Substitutions in a nanobody directed at a bacterial nucleotidyltransferase domain

The surface covered by the nanobody combined a hydrophobic stretch of helix with neighbouring strands and loops rich in acidic residues. It belonged to a bacterial polymerase beta nucleotidyltransferase domain-containing protein. All structures were computed, and whether a change helped or hurt binding was predicted, never measured.

Target sequence: MRDVISRIPPRYRRDIKRAIKILKEEGCTEIFLFGSLVEGDIREDSDIDLAIRGCPPDKYFHILGKLLLELDHSVDLVNLDREDAFAKHLEREGSLVYVS

Starting nanobody (VHH): EVQLLESGGGEVQPGGSLRLSCAASGFTSSPIKESWYRQAPGKQREWVSTIQFFGIIRYAESVKGRFTISRDNAKNTLYLQMSSLRAEDTAVYYCAKKYRIGSDDDDYYKRVEYWGQGTLVTVKP

This is the structural model for those sequences.
Amino acid sequence: MRDVISRIPPRYRRDIKRAIKILKEEGCTEIFLFGSLVEGDIREDSDIDLAIRGCPPDKYFHILGKLLLELDHSVDLVNLDREDAFAKHLEREGSLVYVS
Amino acid sequence: EVQLLESGGGEVQPGGSLRLSCAASGFTSSPIKESWYRQAPGKQREWVSTIQFFGIIRYAESVKGRFTISRDNAKNTLYLQMSSLRAEDTAVYYCAKKYRIGSDDDDYYKRVEYWGQGTLVTVKP
């Protein structure tokens, strides 16, 4: 049995685990990966691209700041509960991998 | 159209200092991250440093303690202050900026990374 996370380099996997812990503590109910970590084009400067649901929307910048401070890699954070073009695009294209 | 122009490269003795600049034109929005890369002749481009939202900064281990990335928002300019330069720092240095932009044909933002043309830094033997 293979999953996407097992193909991700260990240094990214450690940060993904930290991110999941932080996001769950902040109240997020669903957490997804997208971007290069999912698509397999992983470079030294690759972002950890996270999509979330269920978190308090007024805490977006607090959560982003905490992730940026605690993780060793660059982070891009998308809240799927917001109706914007980017969230709709990710959902339509099926480019999300559920991780928690 | 975003255009990035690096400047400040030149020749320097070992142990010397240089400050690189990267001026952006063509967009008024803020980038989601800004980075410096370098490429020595015959080698792959390597990441040097990144600055993100809230001023969160990262450095490659090879430059940590010697290089400082910073940004002047009023001038829309990214800087790399290099000190304690060594021969292995000789390279063409590039700035890169990543933006979320919308498309006229689509109702979504895409992520686009723009690169400058580079500025040469030579550390003499």
């Amino acid at each position: 049995m293979r999953d996407v996370i097992s193909r991700i380099p260990p240094r990214y996997r450690r940060d993904i685990k930290r991110a999941i812990k932080i996001l769950k503590e902040e109240g997020c109910t669903e957490i997804f990966l997208f971007g290069s970590l999912v698509e397999g084009d992983i470079r030294e400067d690759s972002d950890i691209d996270l999509a979330i649901r269920g978190c308090p929307p007024d805490k977006y910048f607090h959560i982003l700041g905490k992730l940026l401070l605690e993780l060793d890699h660059s982070v891009d954070l998308v809240n799927l509960d917001r109706e914007d073009a980017f969230a709709k695009h990710l959902e339509r294209e099926g480019s999300l991998v559920y991780v928690s | 159209e975003v255009q990035l122009l690096e400047s400040g490269g030149g020749e320097v003795q070992p142990g010397g200092s240089l400050r690189l600049s990267c001026a952006a034109s063509g967009f008024t929005s803020s980038p989601i991250k800004e980075s410096w890369y370098r490429q020595a002749p015959g080698k792959q481009r390597e990441w040097v440093s990144t600055i993100q939202f809230f001023g969160i900064i990262r450095y490659a281990e090879s430059v940590k303690g010697r290089f400082t990335i910073s940004r002047d928002n009023a001038k829309n300019t990214l800087y790399l202050q290099m000190s304690s330069l060594r021969a292995e720092d000789t390279a063409v240095y590039y700035c890169a900026k990543k933006y979320r932009i919308g498309s006229d044909d689509d109702d979504y933002y895409k992520r686009v990374e723009y690169w400058g043309q580079g500025t040469l830094v030579t550390v003499k033997p």

Numbering ran sequentially along each chain and followed no antibody scheme. Each step made substitutions in the working design, the best binder so far, and was compared with it.

Step 1 combined Arg58Tyr, Lys98His and Arg111Tyr and was predicted to be severely damaging. Binder Arg58, in CDR2, had hydrogen-bonded to the backbone of target Leu68, Leu71, Asp72 and His73. In CDR3, Lys98 and Arg111 had formed salt bridges with target Asp47 and Asp76, respectively. The variant could not be placed reliably on the target, plausibly because largely neutral rings had replaced positive charges facing an acidic surface.

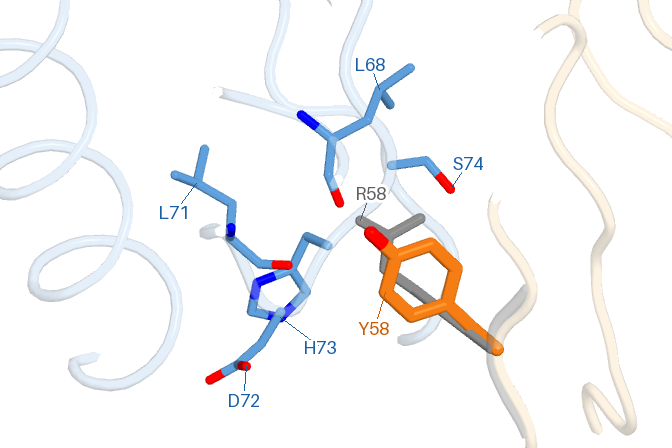
Arg58Tyr overlaid on the working design's pose near target Leu68 and Leu71 to Ser74, with the old side chain gray, the new one orange and target residues blue. Only one of the repeated predictions is pictured each time, with dashes for its possible hydrogen bonds; the text counts only contacts that most of the models share.

With Asp107Pro, Tyr108Phe and Arg111Met in step 2, the modelled interface deteriorated sharply. Within CDR3, Asp107 had only grazed target Ala85, while Tyr108 had rested against target Ala85 and His89. Methionine kept some of arginine's reach but had no charge to pair with target Asp76, and proline may have constrained the loop. No dependable arrangement emerged to distinguish these explanations.

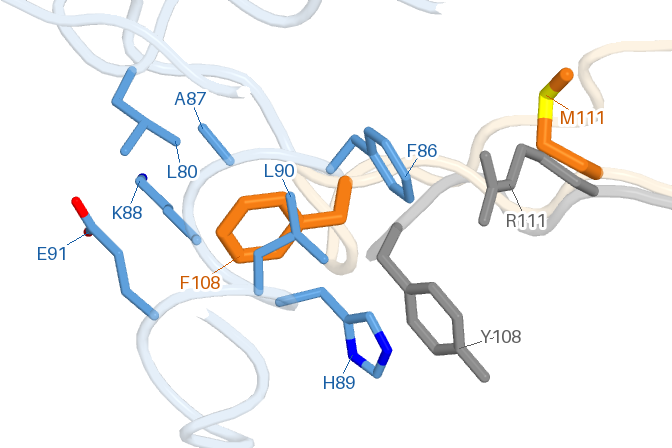
Arg111Met and Tyr108Phe overlaid on the working design's pose, with target Leu80 and Phe86 to Glu91.

Phe53Val and Arg58Trp, the CDR2 pair of step 3, were predicted to be highly damaging. Binder Phe53 had lain against Leu64 of the target helix, and valine offered a smaller hydrophobic surface. Tryptophan was unlikely to reproduce the hydrogen bonds that arginine had spread along the target backbone, although the variant's own contacts remained uncertain.

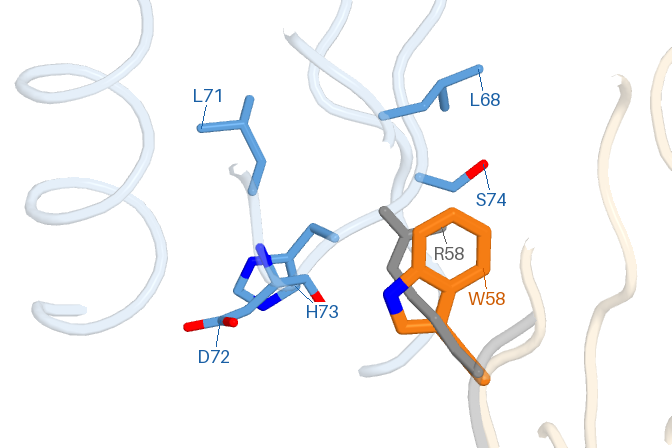
Arg58Trp beside target Leu68 and Leu71 to Ser74.

Step 4 introduced Ile56Tyr, Tyr108Thr and Arg111His, and the modelled interface deteriorated greatly. Ile56 in CDR2 had nestled against target Leu68 and Leu69, where tyrosine would need more room. Threonine removed the ring beside target His89, and the short, mostly uncharged histidine was probably a poor partner for target Asp76. The prediction gave no clear binding position.

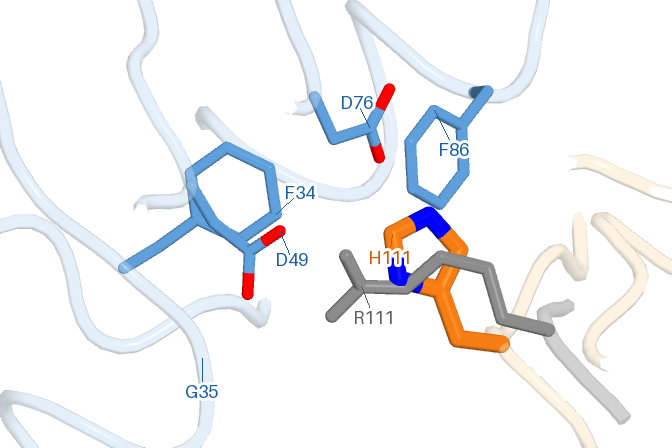
Arg111His with target Phe34, Asp49, Asp76 and Phe86.

In step 5, Thr50Tyr, Phe54Leu and Ile56Thr were predicted to be very damaging. All lay in CDR2, where Thr50 had brushed target Ser74 and Phe54 had covered target Phe61, Leu64, Gly65 and Leu68. The new geometry was unresolved, but leucine and threonine presumably offered this helix less hydrophobic cover, and tyrosine may have crowded the interface.

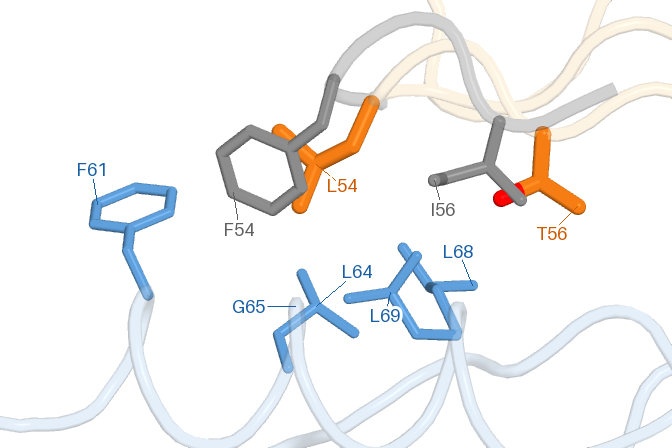
Phe54Leu and Ile56Thr with target Phe61, Leu64, Gly65, Leu68 and Leu69.

Lys33His, Lys98Tyr and Asp107Met followed in step 6, where the modelled interface deteriorated steeply. Lys33 in CDR1 had hydrogen-bonded to the backbone of target Asp45 and, like binder Lys98, had paired with target Asp47. Removing both lysines took away that aspartate's positive partners, which may explain why no convincing complex was obtained.

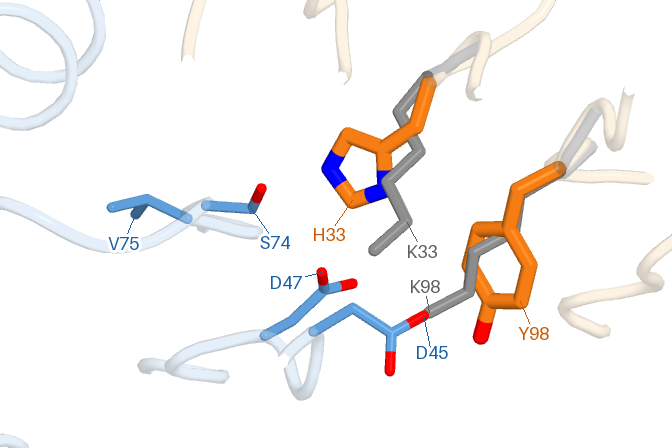
Lys33His and Lys98Tyr overlaid on the working design's pose, with target Asp45, Asp47, Ser74 and Val75.

Step 7 combined Ser29Phe and Gly55Asp and was predicted to be advantageous. Neither position, in CDR1 and CDR2 respectively, touched the target consistently before or after. Elsewhere, binder Ile32 gained contact with target Asp76, and binder Tyr108 lost its contact with target Ala85. An indirect effect on loop shape was possible, but the contacts did not explain the gain or assign it to either substitution. Both were carried into the working design.

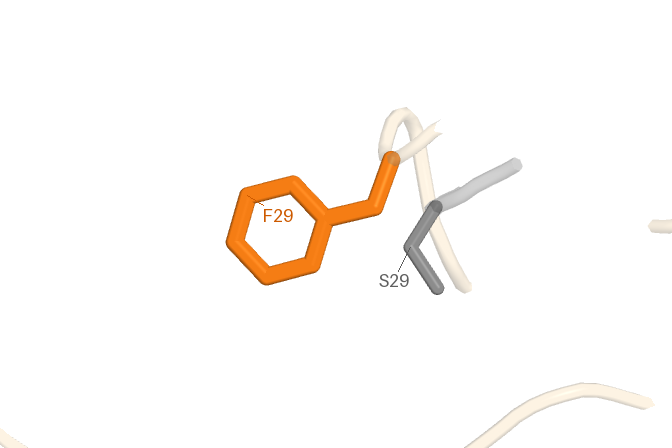
Ser29Phe, with no target residue near enough to be drawn.

With Gln52Lys, Phe54Leu and Ser103Val in step 8, the modelled interface deteriorated severely. Gln52 in CDR2 had lain against target Leu68 and Ser74, hydrogen-bonding to that serine and to the backbone of target Val75. Lysine, unlike glutamine, could not both donate and accept hydrogen bonds, and leucine again removed the ring over the helix. The variant's placement was uncertain, but these were likelier causes than the change at CDR3 Ser103, which had made no lasting contact.

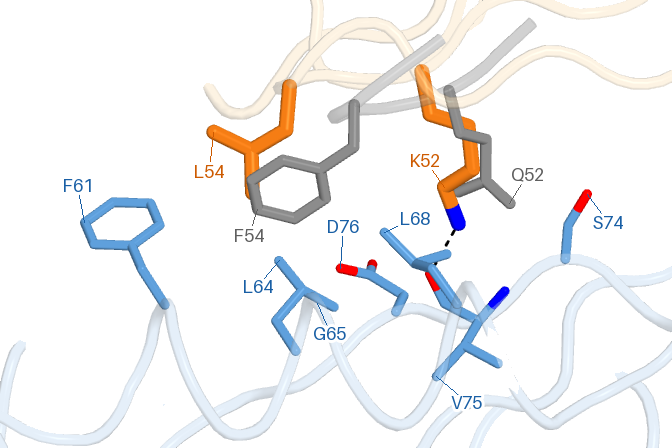
Gln52Lys and Phe54Leu with target Phe61, Leu64, Leu68, Ser74 and Val75.

Arg58His and Arg111Asn, tested in step 9, were predicted to be strongly damaging. Binder His58 still touched target Asp72 but made none of arginine's hydrogen bonds to the loop backbone. In the working design, Arg111 had leaned on target Phe34 and formed salt bridges with target Asp49 and Asp76, whereas Asn111 made only a hydrogen bond to the latter. The shorter residues apparently lacked the reach and charge suited to these sites.

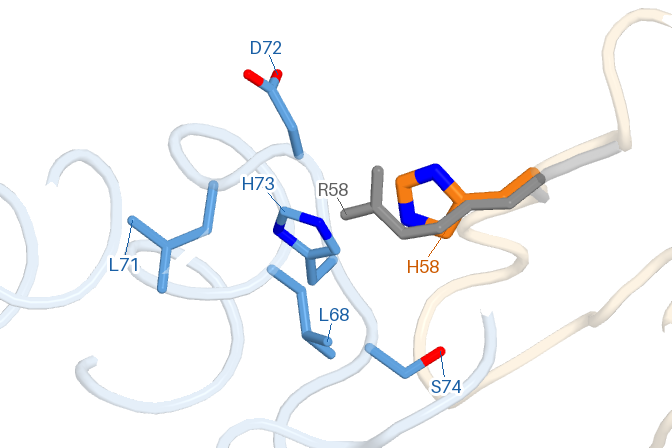
Arg58His beside target Leu68 and Leu71 to Ser74.

Step 10 placed Asp107Ile and Arg111Ile in CDR3, and the modelled interface deteriorated drastically. Binder Asp107 had held no persistent contact, so the simplest explanation was that isoleucine at position 111 could not pair with target Asp49 and Asp76. Without a trustworthy model of the complex, an effect on loop shape also remained possible.

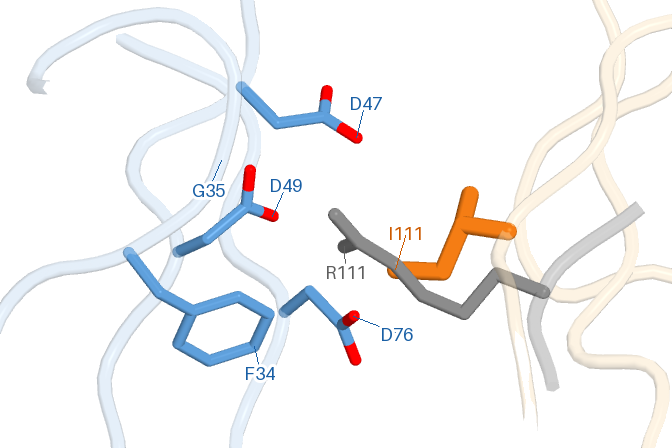
Arg111Ile with target Phe34, Gly35, Asp47, Asp49 and Asp76.

In step 11, Ile56Leu and Arg111Gly were predicted to be highly damaging. Leucine preserved the hydrophobic character facing target Leu68 and Leu69, while glycine removed the entire side chain that had engaged target Phe34, Asp49 and Asp76. The missing arginine was the more probable cause, though the new contacts could not be established.

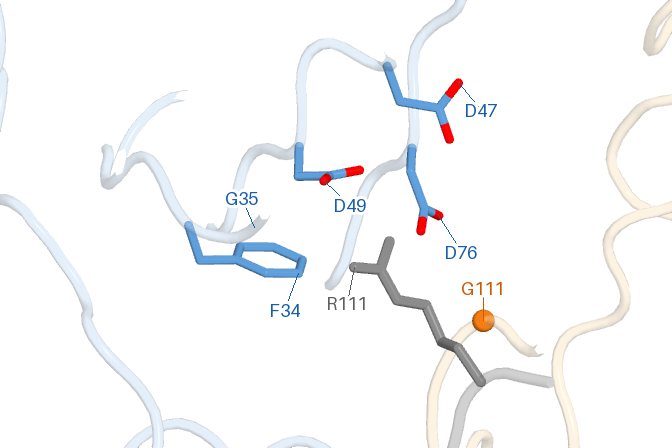
Arg111Gly near target Phe34, Gly35, Asp47, Asp49 and Asp76.

After Gln52Glu and Phe53Ile in step 12, the modelled interface deteriorated greatly. Glutamate resembled glutamine in shape but could not donate a hydrogen bond near target Ser74 and Val75, and it brought negative charge toward an acidic surface. Isoleucine also replaced the ring beside target Leu64. Either change could have contributed to the lack of a well-defined binding position.

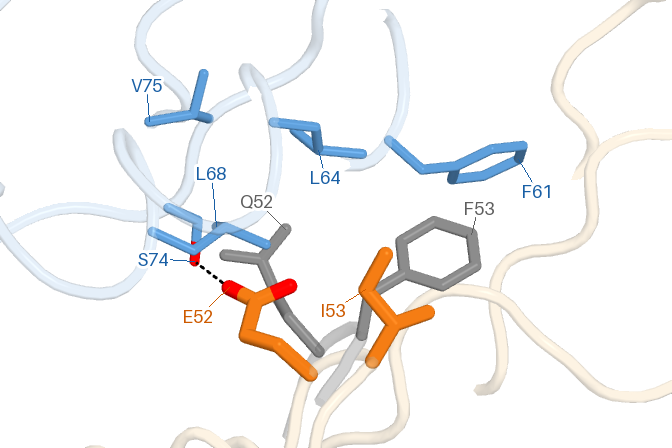
Gln52Glu and Phe53Ile with target Phe61, Leu64, Leu68, Ser74 and Val75.

Step 13 brought together Gln52Asp, Phe53Pro and Lys110Gly, a set predicted to be severely damaging. Aspartate was acidic and probably too short to reach the backbone of target Val75 as glutamine had. Proline removed the aromatic partner of target Leu64 and may have distorted CDR2, while Lys110 in CDR3 had made no regular contact. The variant's orientation remained undetermined.

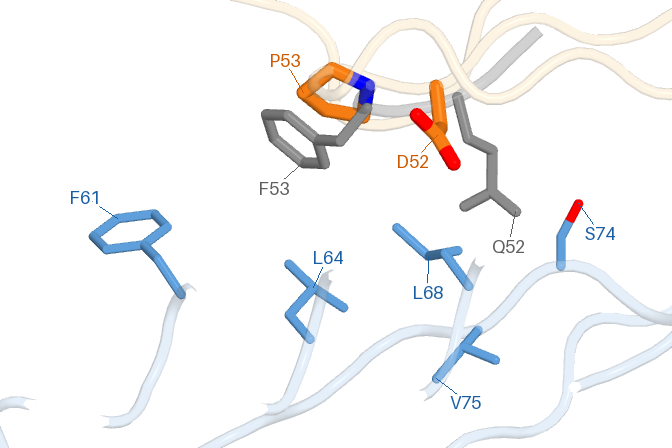
Gln52Asp and Phe53Pro with target Phe61, Leu64, Leu68, Ser74 and Val75.

Phe54Tyr, Arg58Pro and Tyr109Trp made up step 14, in which the modelled interface deteriorated sharply. Proline had no side-chain donors for the backbone of target Leu71, Asp72 and His73. Tyrosine added a hydroxyl beside the hydrophobic helix, and tryptophan enlarged a CDR3 residue that had rested on target Phe86. No reliable complex emerged, and these effects could not be separated.

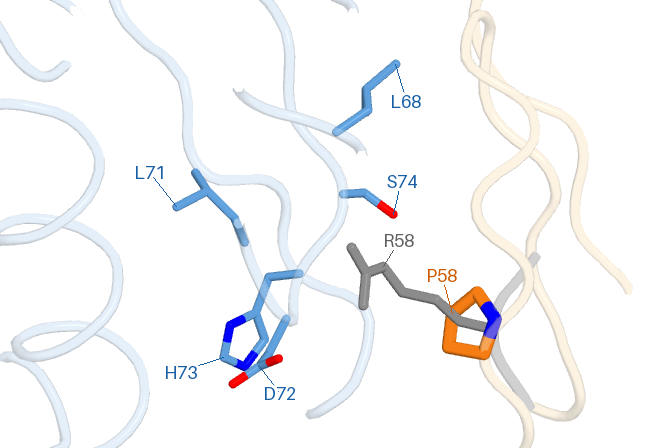
Arg58Pro overlaid on the working design's pose, with target Leu68 and Leu71 to Ser74.

With Phe53Leu, Ile56Val and Ile57Thr in step 15, the modelled interface improved. In CDR2, Leu53 met target Phe61, whereas phenylalanine had met target Leu64. Binder Val56 kept the contact with target Leu68 but not Leu69, position 57 made no sustained contact in either form, and binder Gln52 lost its hydrogen bond to target Ser74. Smaller hydrophobic residues may have seated the loop better against the helix, although the contacts alone did not account for the gain. All three substitutions entered the working design.

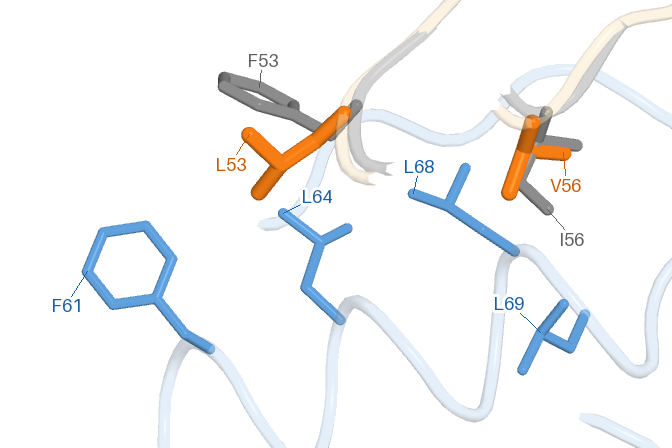
Phe53Leu and Ile56Val with target Phe61, Leu64, Leu68 and Leu69.

Step 16 paired Glu34Met with Val112Tyr and was predicted to be very damaging. Neither binder position, in CDR1 and CDR3 respectively, engaged the target steadily before or after, so direct contacts offered no explanation. The changes might have disturbed the adjacent binder residues Lys33 and Arg111.

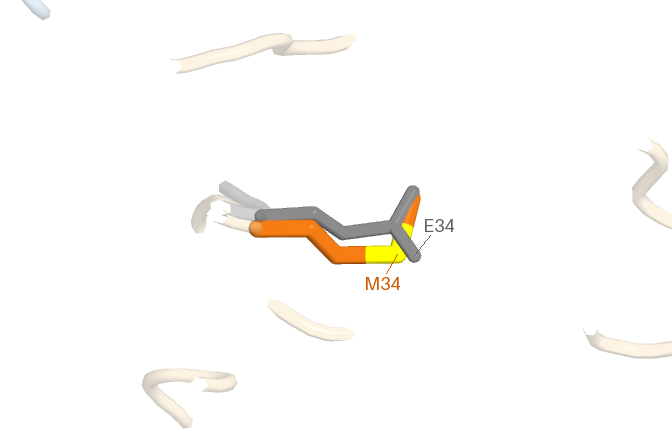
Glu34Met, with no target residue near enough to be drawn.

Arg58Ile, Tyr108Asp and Tyr109Gln were introduced in step 17, and the modelled interface deteriorated severely. Binder Ile58 retained contact with target Ser74 but lost the hydrogen bonds to the target backbone. Neither CDR3 tyrosine had held a stable contact in the working design; of their replacements, only Gln109 gained any, against target Ala85 and Phe86. The nanobody shifted, its Ile32 leaving target Asp76 and its Lys33 losing the hydrogen bond to target Asp45. This was consistent with Arg58 having helped to fix its orientation.

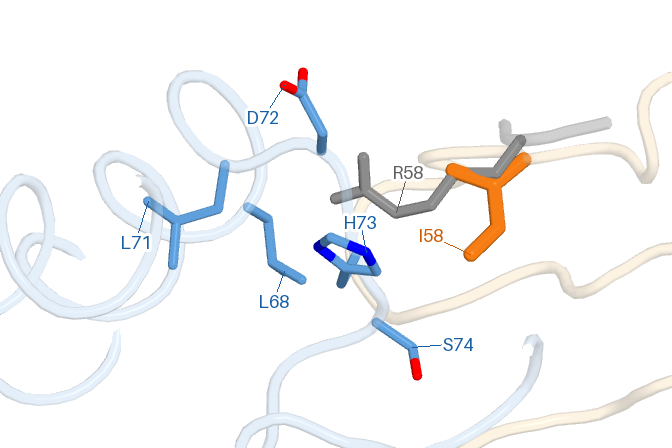
Arg58Ile beside target Leu68 and Leu71 to Ser74.

The best design overall came from step 15 and carried Ser29Phe, Phe53Leu, Gly55Asp, Ile56Val and Ile57Thr. It was predicted to be far better than the starting nanobody, although its interface was modelled with only moderate confidence.

Final nanobody: EVQLLESGGGEVQPGGSLRLSCAASGFTFSPIKESWYRQAPGKQREWVSTIQLFDVTRYAESVKGRFTISRDNAKNTLYLQMSSLRAEDTAVYYCAKKYRIGSDDDDYYKRVEYWGQGTLVTVKP

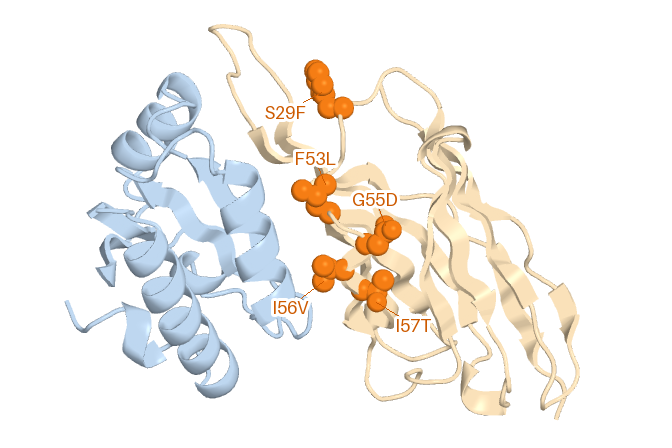
The whole final complex, with the target pale blue, the binder pale orange and side chains that differ from the start shown as orange spheres.

The predictions favored a binder that met this target's acidic patch with long, positive side chains: Lys33 and Lys98 at target Asp47, Arg100 at target Asp76, and Arg111 at target Asp49 and Asp76. They also favored hydrogen bonding to the target backbone, supplied by binder Arg58 along the loop and by the neutral amide of binder Gln52 at target Val75. Framework Tyr37 and Trp47 covered the loop around target Asp45, though they, like binder Arg100, were never varied.

Against the target helix, the predictions favored hydrophobic binder residues, with aromatic Phe54 flanked by the smaller Leu53 and Val56. Binder Phe29 with Asp55 was also preferred, despite making no steady contact. The combinations to avoid were those that removed interface arginines or lysines, put a charge at binder position 52, replaced binder Phe54, or altered binder Glu34 and Val112 together. Because every step changed several residues, each single-position preference remained an inference.